User: The target is the antibiotic biosynthesis monooxygenase from Undibacterium.

Target sequence: MFASGYYMTAELRIKDETRVDETLAALLKLASITRTEPGCRLFMLHQDVIDKQHLFLWEGWDNESALATHLAAPHTQTYFALDLTEVLLNVGTAALL

Starting nanobody, numbered sequentially along the chain: QVQLVESGGGLVRTGGSLRLSCAASGSRLYAIAFKWYRQAPGLQREWIATIFSSGRTDYASSVEGRFTGSRENEETVYLYLNNLEPEDTAVYYCEVLIYGRPGEYWGQGTQVTVSS

Predicted starting complex, target first:
């Protein structure tokens, strides 16, 4: 149940079609570590069933500070430095009850 | 590409006030947070405030009650410095956290000098 908190929906594109498997492995590793963060409620990676380079992230955080902490975390910065994906869209949302 | 410009620094007497601004420029920016830091000569940078996209602001204890952060819009934040003291003399820096981007984006800083 995610009635409160700060949620993030992001669309990603894998930059290099020859590195899809590598990119998925790196993102799944990021997701597994991210889920251990105290302020993380949800961190799910989904892949477009047709365009394999197109991905969705579904994130839930206790608050905006938890997301900011995640963005600064070493595991997150290590992933960003690999430069494997581009963010096409990101939007913060709140649940409607 | 992201560019940050801090402004509003200057020379002010003890007890005075200043308004600093931080403007992030680029086409579409999804800033998660703006952070304010300061650095006095010979010291490490000190975090002083974080302004979130909602406008919520967290402060370091050294400035709480005297400094107020606010969000003007998605690309611009302010830091109101009140009751300034000589130990507040520093270069003030802004950092922006952008979703999905590596590293930290910093401006060049704005000098605040508080005279006795």
């Amino acid at each position: 149940m995610f009635a409160s908190g700060y949620y993030m929906t992001a669309e990603l594109r894998i930059k290099d079609e020859t590195r899809v498997d590598e990119t998925l492995a790196a993102l799944l590793k990021l997701a597994s570590i991210t889920r251990t963060e105290p302020g993380c409620r949800l961190f799910m990676l989904h892949q477009d069933v047709i365009d394999k380079q197109h991905l969705f992230l579904w994130e839930g955080w206790d608050n905006e500070s938890a997301l900011a902490t995640h963005l600064a975390a070493p595991h997150t910065q290590t992933y960003f430095a690999l430069d494997l994906t581009e963010v096409l869209l990101n939007v913060g949302t709140a649940a409607l009850l | 590409q992201v560019q940050l410009v801090e402004s509003g620094g200057g020379l002010v007497r003890t007890g005075g006030s200043l308004r600093l601004s931080c403007a992030a420029s680029g086409s579409r920016l999804y800033a998660i947070a703006f952070k304010w830091y300061r650095q006095a000569p010979g010291l490490q940078r000190e975090w002083i405030a974080t302004i979130f996209s909602s406008g919520r602001t967290d402060y370091a204890s050294s400035v709480e009650g005297r400094f107020t952060g606010s969000r003007e819009n998605e690309e611009t934040v302010y830091l109101y410095l009140n009751n300034l003291e000589p130990e507040d003399t520093a270069v003030y820096y802004c950092e922006v956290l952008i979703y999905g981007r590596p590293g930290e984006y910093w401006g060049q800083g704005t000098q605040v000098t508080v005279s006795s």

Model: All structures and binding outcomes discussed here are computed, not measured.

User: The first mutant is p.Ile32Val/p.Phe52Leu/p.Ser54Lys/p.Asp58Phe. What happens?

Model: In the starting binder, Ile32 in CDR1 rests against target Leu67 and Leu71. In CDR2, Phe52 lies on target Glu64 and Ser65, Ser54 hydrogen-bonds to Glu64, and Asp58 grazes Ser65. The modelled interface deteriorates sharply, leaving no reliable pose. Disrupting the grip around Glu64 may contribute, but the edits cannot be separated.

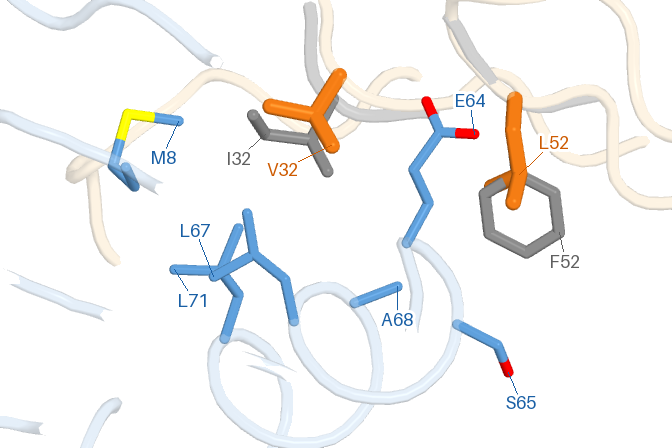
Edits p.Phe52Leu and p.Ile32Val, overlaid on the parent's pose near target Glu64, Ser65, Leu67 and Leu71, with old side chains gray, new ones orange and target residues blue. These views use one predicted model apiece and draw its polar contacts as dashes; the text follows the consensus of the predictions, so the two can differ.

User: What about p.Phe52Tyr/p.Ser53Gly/p.Leu97Asp/p.Gly103Arg?

Model: Binder Phe52 and Ser53 both engage target Glu64. In CDR3, Leu97 touches target Ala68, and the Gly103 backbone hydrogen-bonds to target Gln77. This mutant ranks lower, and its placement is uncertain. A charged aspartate may suit the nonpolar surface at Ala68 poorly.

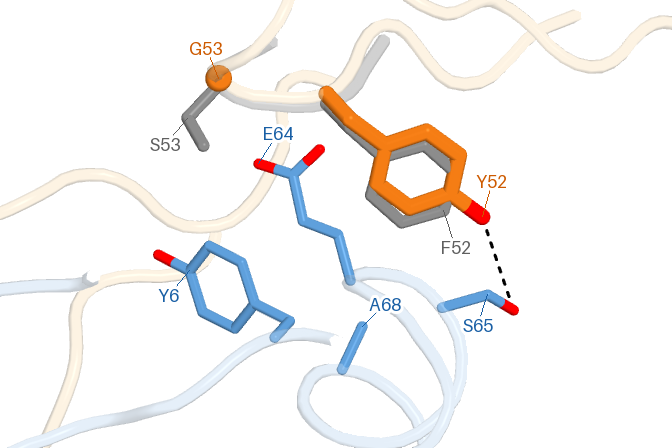
Edits p.Phe52Tyr and p.Ser53Gly near target Tyr6, Glu64 and Ser65.

User: And p.Ser53Asn alone?

Model: Binder Ser53 makes backbone and side-chain hydrogen bonds with target Glu64. The prediction is essentially unchanged, so the starting design remains the parent. Asn53 only brushes Glu64, which suggests those bonds are dispensable while neighboring Ser54 is available.

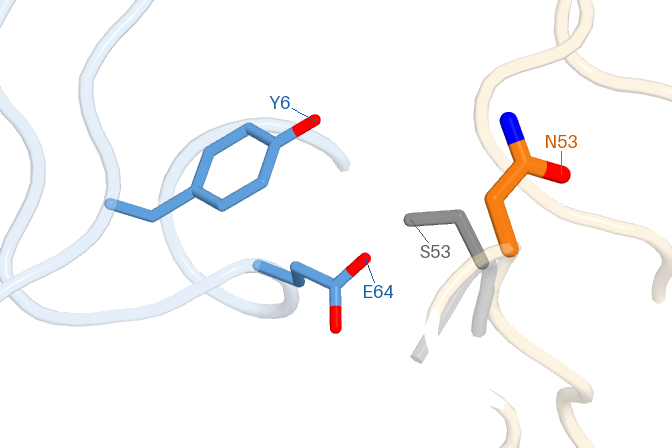
Edit p.Ser53Asn beside target Tyr6 and Glu64.

User: What does p.Gly100Ile do?

Model: Gly100, in the binder's CDR3, has only slight contact with target Phe80 and Val87. The edit is predicted to destabilize the complex, and no dependable pose emerges. There may be no room for a branched side chain, or the loop may need backbone angles that glycine adopts most easily.

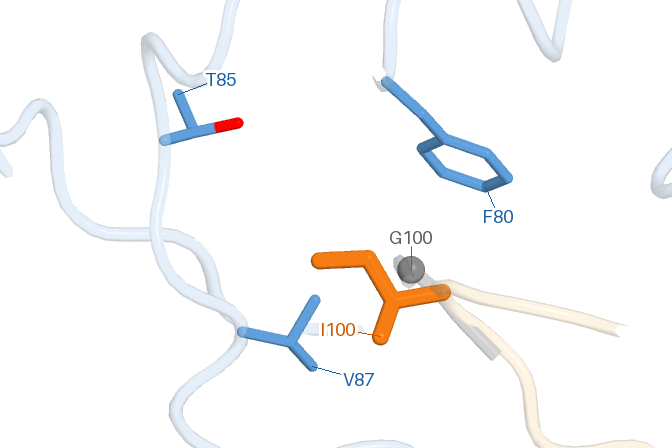
Edit p.Gly100Ile near target Phe80, Thr85 and Val87.

User: How does p.Ile32Tyr/p.Phe52His/p.Tyr99Glu/p.Gly103Asp fare?

Model: Alongside binder Ile32, Phe52 and Gly103, this replaces Tyr99, which nestles among target Met8, Ala10, Glu59, Leu71, Val87 and Asn90 and hydrogen-bonds to Glu59. The mutant comes out far behind in the prediction, with no settled pose. A glutamate in that largely nonpolar pocket, facing another glutamate, is a plausible cause, though it is not isolated.

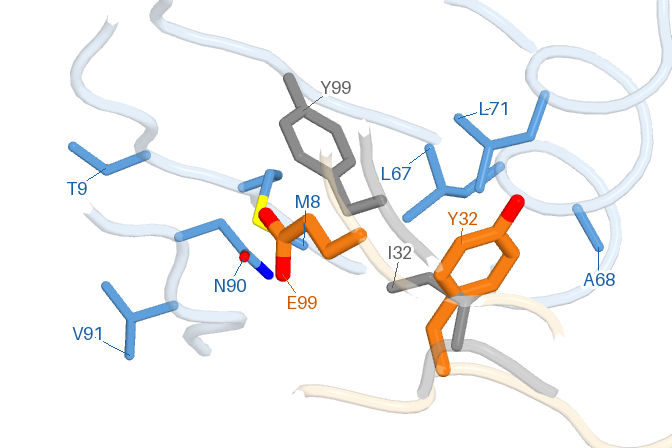
Edits p.Tyr99Glu and p.Ile32Tyr, overlaid on the parent's pose near target Met8, Leu67, Leu71 and Asn90.

User: What happens with p.Pro102Ala?

Model: Pro102 in the binder's CDR3 leans on target Phe80. The modelled interface improves, and this mutant becomes the parent. Ala102 keeps Phe80 and adds target Ala81, while binder Tyr30 gains contact with target Val87 and a hydrogen bond to the Leu88 backbone. Removing the rigid proline ring may let the loop settle closer to the helix.

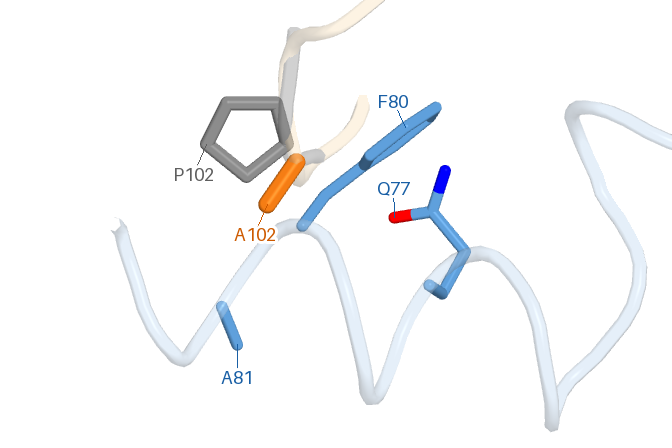
Edit p.Pro102Ala beside target Gln77, Phe80 and Ala81.

User: On that parent, what about p.Arg28Asn/p.Ser53Ala/p.Asp58Asn/p.Tyr99Lys?

Model: Binder Arg28 skims target Leu88, Ser53 bonds to target Glu64, Asp58 has no lasting contact, and Tyr99 fills its pocket. The modelled interaction gets much weaker, and the binder cannot be placed reliably. Lysine could in principle pair with target Glu59, but it probably cannot replace the ring's broad packing.

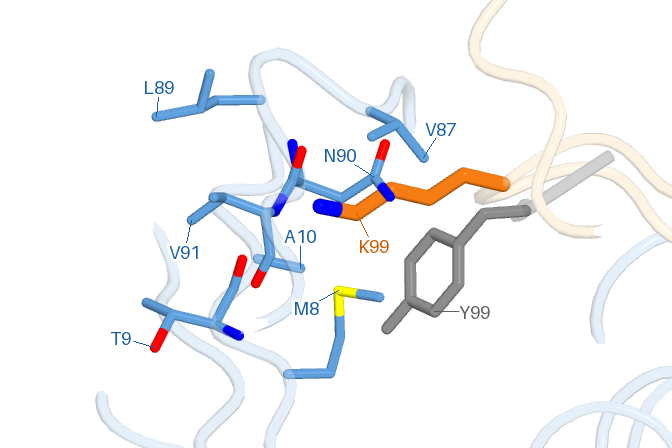
Edit p.Tyr99Lys, overlaid on the parent's pose near target Met8, Ala10, Val87 and Asn90.

User: And p.Ile32Val by itself?

Model: Binder Ile32 sits on the target helix at Leu67 and Leu71. The edit is predicted to stabilize the complex and is carried forward. Val32 touches the same leucines, so the contacts do not explain the gain. The result does suggest that the first mutant's loss came from its other edits.

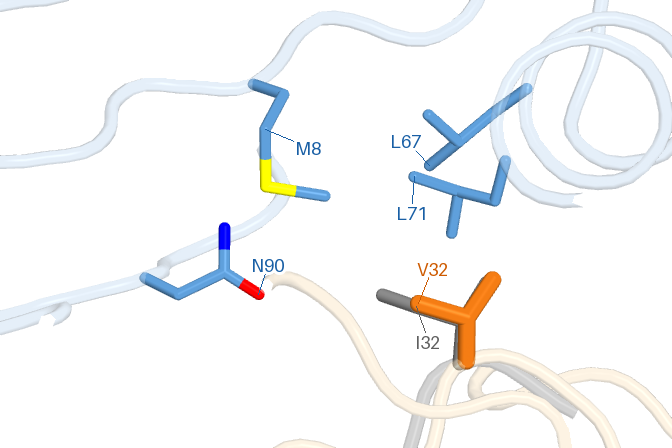
Edit p.Ile32Val near target Met8, Leu67 and Leu71.

User: What does p.Gly100Trp do?

Model: Binder Gly100 still just grazes target Phe80 and Val87. The mutant ranks far lower and has no trustworthy pose. As with isoleucine, added bulk probably crowds the site or distorts the loop next to binder Tyr99.

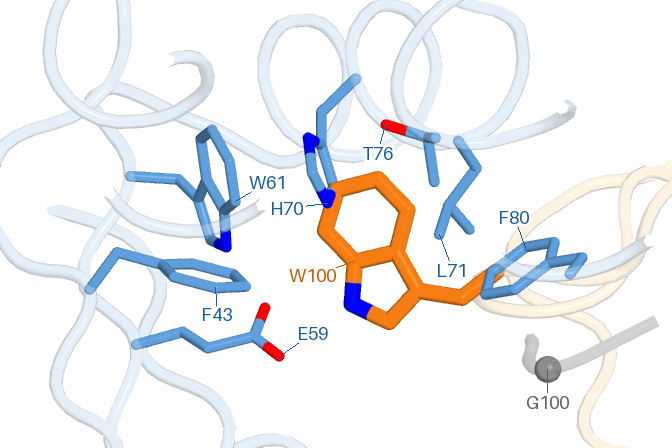
Edit p.Gly100Trp, overlaid on the parent's pose near target Glu59, Trp61, Leu71 and Phe80.

User: Next is p.Phe52Tyr/p.Ser54Gln/p.Gly100Leu/p.Ala102Ile. How does it compare?

Model: Binder Phe52 and Ser54 hold target Glu64, Gly100 lies near target Phe80, and Ala102 meets Phe80 and Ala81. The modelled interface deteriorates greatly, with no clear pose. Every edit enlarges a residue, and the earlier results at position 100 make the leucine a likely contributor.

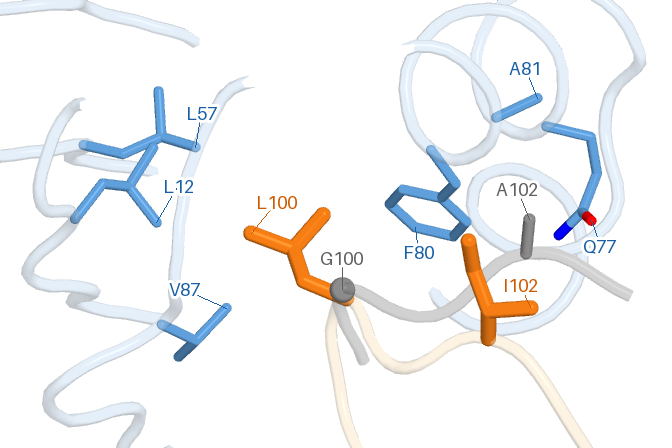
Edits p.Gly100Leu and p.Ala102Ile near target Phe80, Ala81 and Val87.

User: What about p.Phe52Gly/p.Leu97Val/p.Tyr99Trp/p.Gly103Ser?

Model: The binder's Phe52 covers target Glu64 and Ser65, Leu97 touches Ala68, Tyr99 bonds to Glu59, and Gly103 bonds to Gln77. This mutant falls far behind in the prediction, and its position is unresolved. Tryptophan is aromatic but larger and lacks tyrosine's hydroxyl, while glycine removes the ring at 52 altogether. Either could matter.

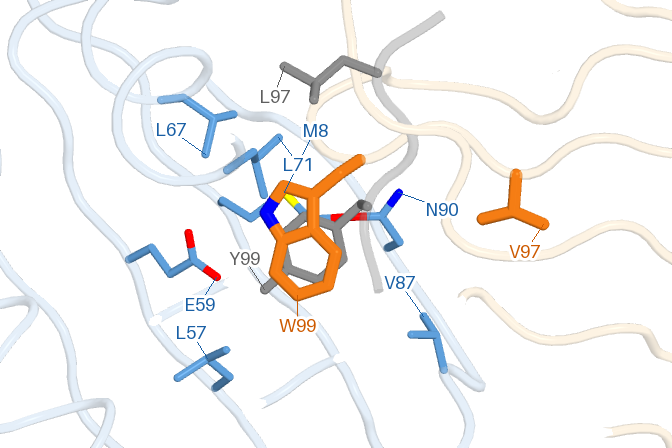
Edits p.Tyr99Trp and p.Leu97Val near target Met8, Glu59, Leu71 and Val87.

User: And p.Tyr30Trp/p.Tyr99Lys/p.Gly100Leu/p.Arg101Val?

Model: Binder Tyr30 rests on target Asn90, Tyr99 occupies the pocket, and Gly100 and Arg101 lightly touch target Phe80, with Arg101 also near Gln77. The edits are predicted to destabilize the complex severely, and no convincing pose remains. Changing both Tyr99 and Gly100 probably unseats CDR3.

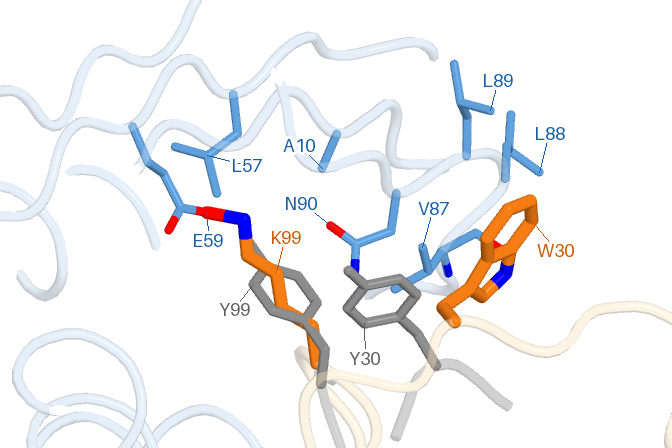
Edits p.Tyr99Lys and p.Tyr30Trp near target Glu59, Val87, Leu88 and Asn90.

User: What does p.Leu97Val do alone?

Model: Binder Leu97 contacts target Ala68. The mutant ranks about level with the parent and is not kept. Val97 touches target Leu71 instead, apparently trading one small hydrophobic contact for another on the same helix.

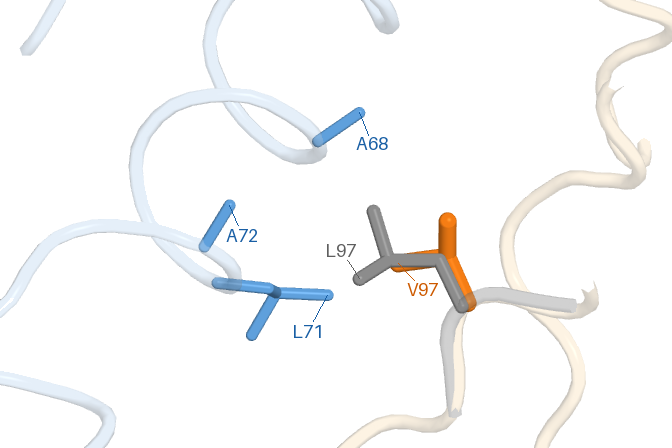
Edit p.Leu97Val beside target Ala68, Leu71 and Ala72.

User: How about p.Tyr30Asn/p.Ala31Ile/p.Val32Tyr/p.Leu97Val?

Model: Binder Tyr30 lies on target Asn90, Ala31 has no persistent contact, Val32 meets Leu67 and Leu71, and Leu97 meets Ala68. The modelled interaction gets stronger, and all four edits enter the parent.

Tyr32 keeps both leucines, adds target Tyr6, Met8, Glu64 and Ala68, and hydrogen-bonds to the Glu64 backbone. Binder Asn30 only skims target Val87 and Asn90, Ile31 makes no stable contact, and Val97 touches Leu71. Binder Arg56 gains a salt bridge to Glu64, while Ser53 loses its bonds to target Tyr6 and Glu64. The ring's wider reach is a plausible reason, though this mutant does not isolate it.

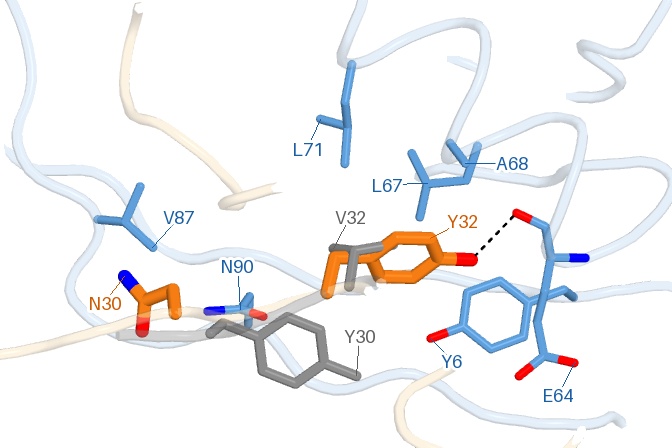
Edits p.Val32Tyr and p.Tyr30Asn near target Tyr6, Glu64, Leu67, Leu71 and Asn90.

User: From there, what happens with p.Tyr32Ile?

Model: Binder Tyr32 spans the target from Tyr6 and Met8 on the strand to the helix between Glu64 and Leu71. The mutant comes out behind in the prediction. Ile32 reaches only Leu67 and Leu71, and although binder Val97 picks up target Ala68, Ala102 loses target Ala81. This single edit supports the idea that the ring's coverage matters.

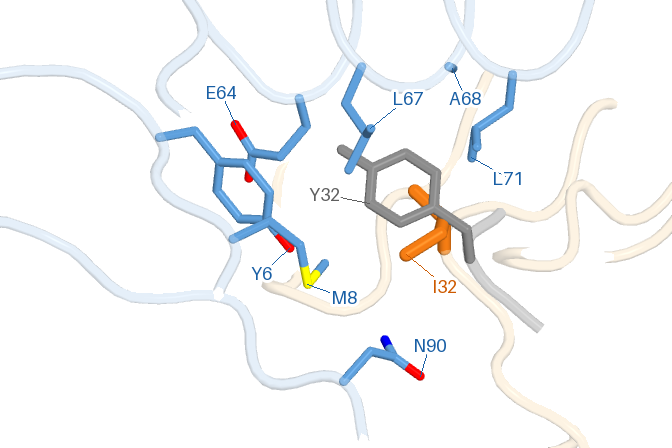
Edit p.Tyr32Ile near target Tyr6, Met8, Leu67 and Leu71.

User: And p.Tyr32Met?

Model: This replaces the same binder ring and its bond to the target's Glu64 backbone. The modelled interaction gets weaker, so Tyr32 stays. Met32 reaches target Tyr6, Met8 and Leu71 but misses Glu64, Leu67 and Ala68, while binder Ser54 gains a backbone hydrogen bond with Glu64. A flexible chain seems unable to cover strand and helix as fully as a flat ring.

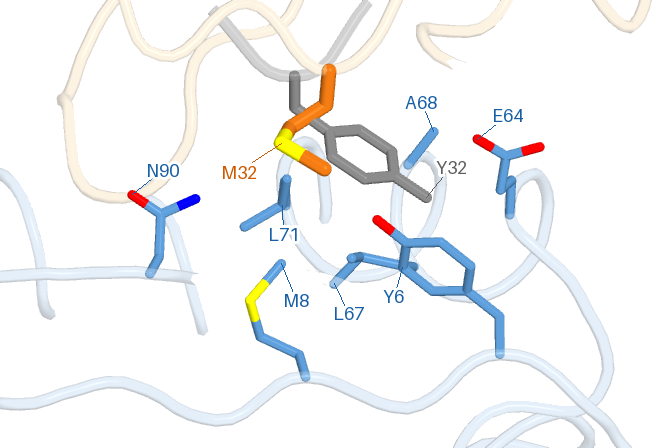
Edit p.Tyr32Met near target Tyr6, Met8, Glu64 and Leu71.

User: What about p.Tyr32Asp/p.Phe52Asn/p.Asp58Leu/p.Gly103Leu?

Model: Binder Tyr32 and Phe52 both press on target Glu64, Asp58 brushes Ser65, and Gly103 bonds to Gln77. The mutant ranks much lower, with no credible pose. Two rings are lost together, and the aspartate would sit among leucines and near acidic Glu64, which is probably unfavorable.

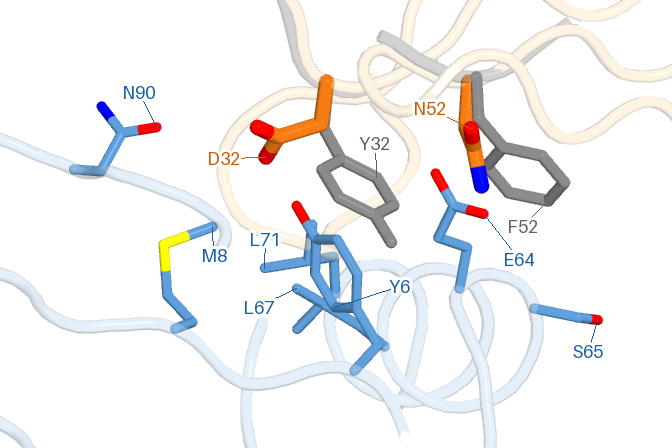
Edits p.Tyr32Asp and p.Phe52Asn, overlaid on the parent's pose near target Glu64, Ser65, Leu67 and Leu71.

User: How does p.Tyr32Phe/p.Phe34Met/p.Asp58Glu/p.Ile98Leu fare?

Model: Binder Tyr32 makes its broad contact and hydrogen bond, Phe34 has no steady target partner, Asp58 grazes target Ser65, and Ile98 grazes target Phe80. The modelled interface improves, and all four edits are kept.

Phe32 retains target Tyr6, Glu64, Leu67, Ala68 and Leu71, giving up Met8 and the hydrogen bond. Met34 still has no steady contact, Glu58 stays near Ser65, and Leu98 lightly touches Leu71 and Phe80. The hydroxyl at 32 appears dispensable, but the contacts do not reveal which edit brings the gain.

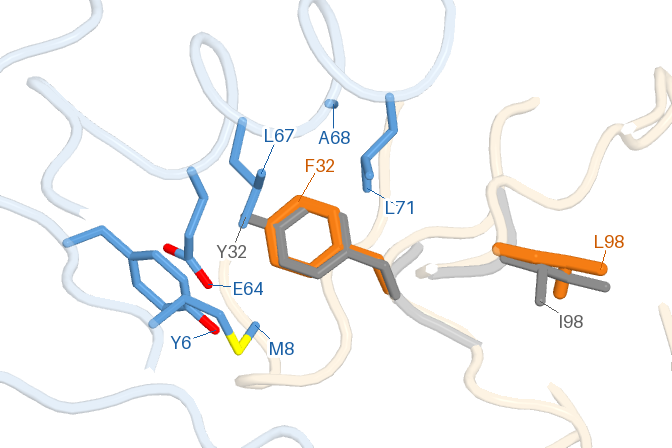
Edits p.Tyr32Phe and p.Ile98Leu near target Tyr6, Glu64, Leu67, Ala68 and Leu71.

User: Which design is best overall?

Model: That last mutant ranks far higher than the start and has a confidently predicted interface. Relative to the start, it carries p.Tyr30Asn/p.Ala31Ile/p.Ile32Phe/p.Phe34Met/p.Asp58Glu/p.Leu97Val/p.Ile98Leu/p.Pro102Ala.

Its sequence: QVQLVESGGGLVRTGGSLRLSCAASGSRLNIFAMKWYRQAPGLQREWIATIFSSGRTEYASSVEGRFTGSRENEETVYLYLNNLEPEDTAVYYCEVVLYGRAGEYWGQGTQVTVSS

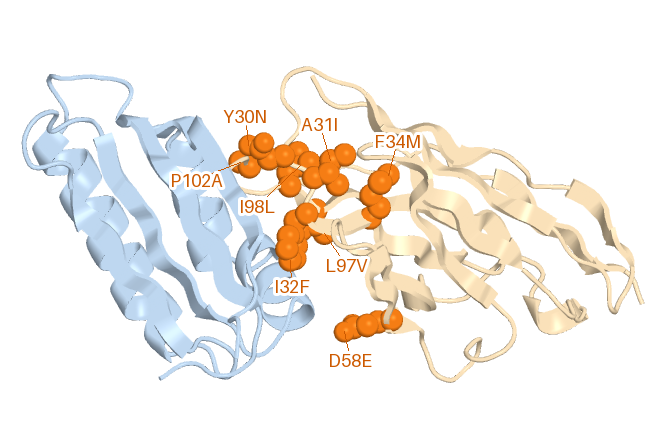
The whole final complex, with the target pale blue, the binder pale orange and side chains that differ from the start as orange spheres.

User: What does this target want from a binder?

Model: The predictions favor two aromatic anchors. Binder Tyr99 fills the pocket around target Met8, Ala10, Leu71, Val87 and Asn90 and hydrogen-bonds to Glu59. Phenylalanine or tyrosine at binder position 32 bridges target Tyr6 and the helix from Glu64 to Leu71, where isoleucine and methionine rank below tyrosine.

Around these anchors, the favored design surrounds target Glu64 with packing from binder Phe52, a hydrogen bond from Ser54 and a salt bridge from Arg56. Its CDR3 stays compact, with valine at 97 against target Leu71, glycine at 100, alanine at 102 against target Phe80 and Ala81, and the Gly103 backbone bonded to target Gln77. Binder position 53 tolerates asparagine, and 97 accepts leucine or valine.

The clearest thing to avoid is bulk at binder position 100. The predictions also discourage replacing Tyr99, Phe52 or Gly103, or putting acidic side chains against the nonpolar patch, although that evidence comes only from mutants with several edits.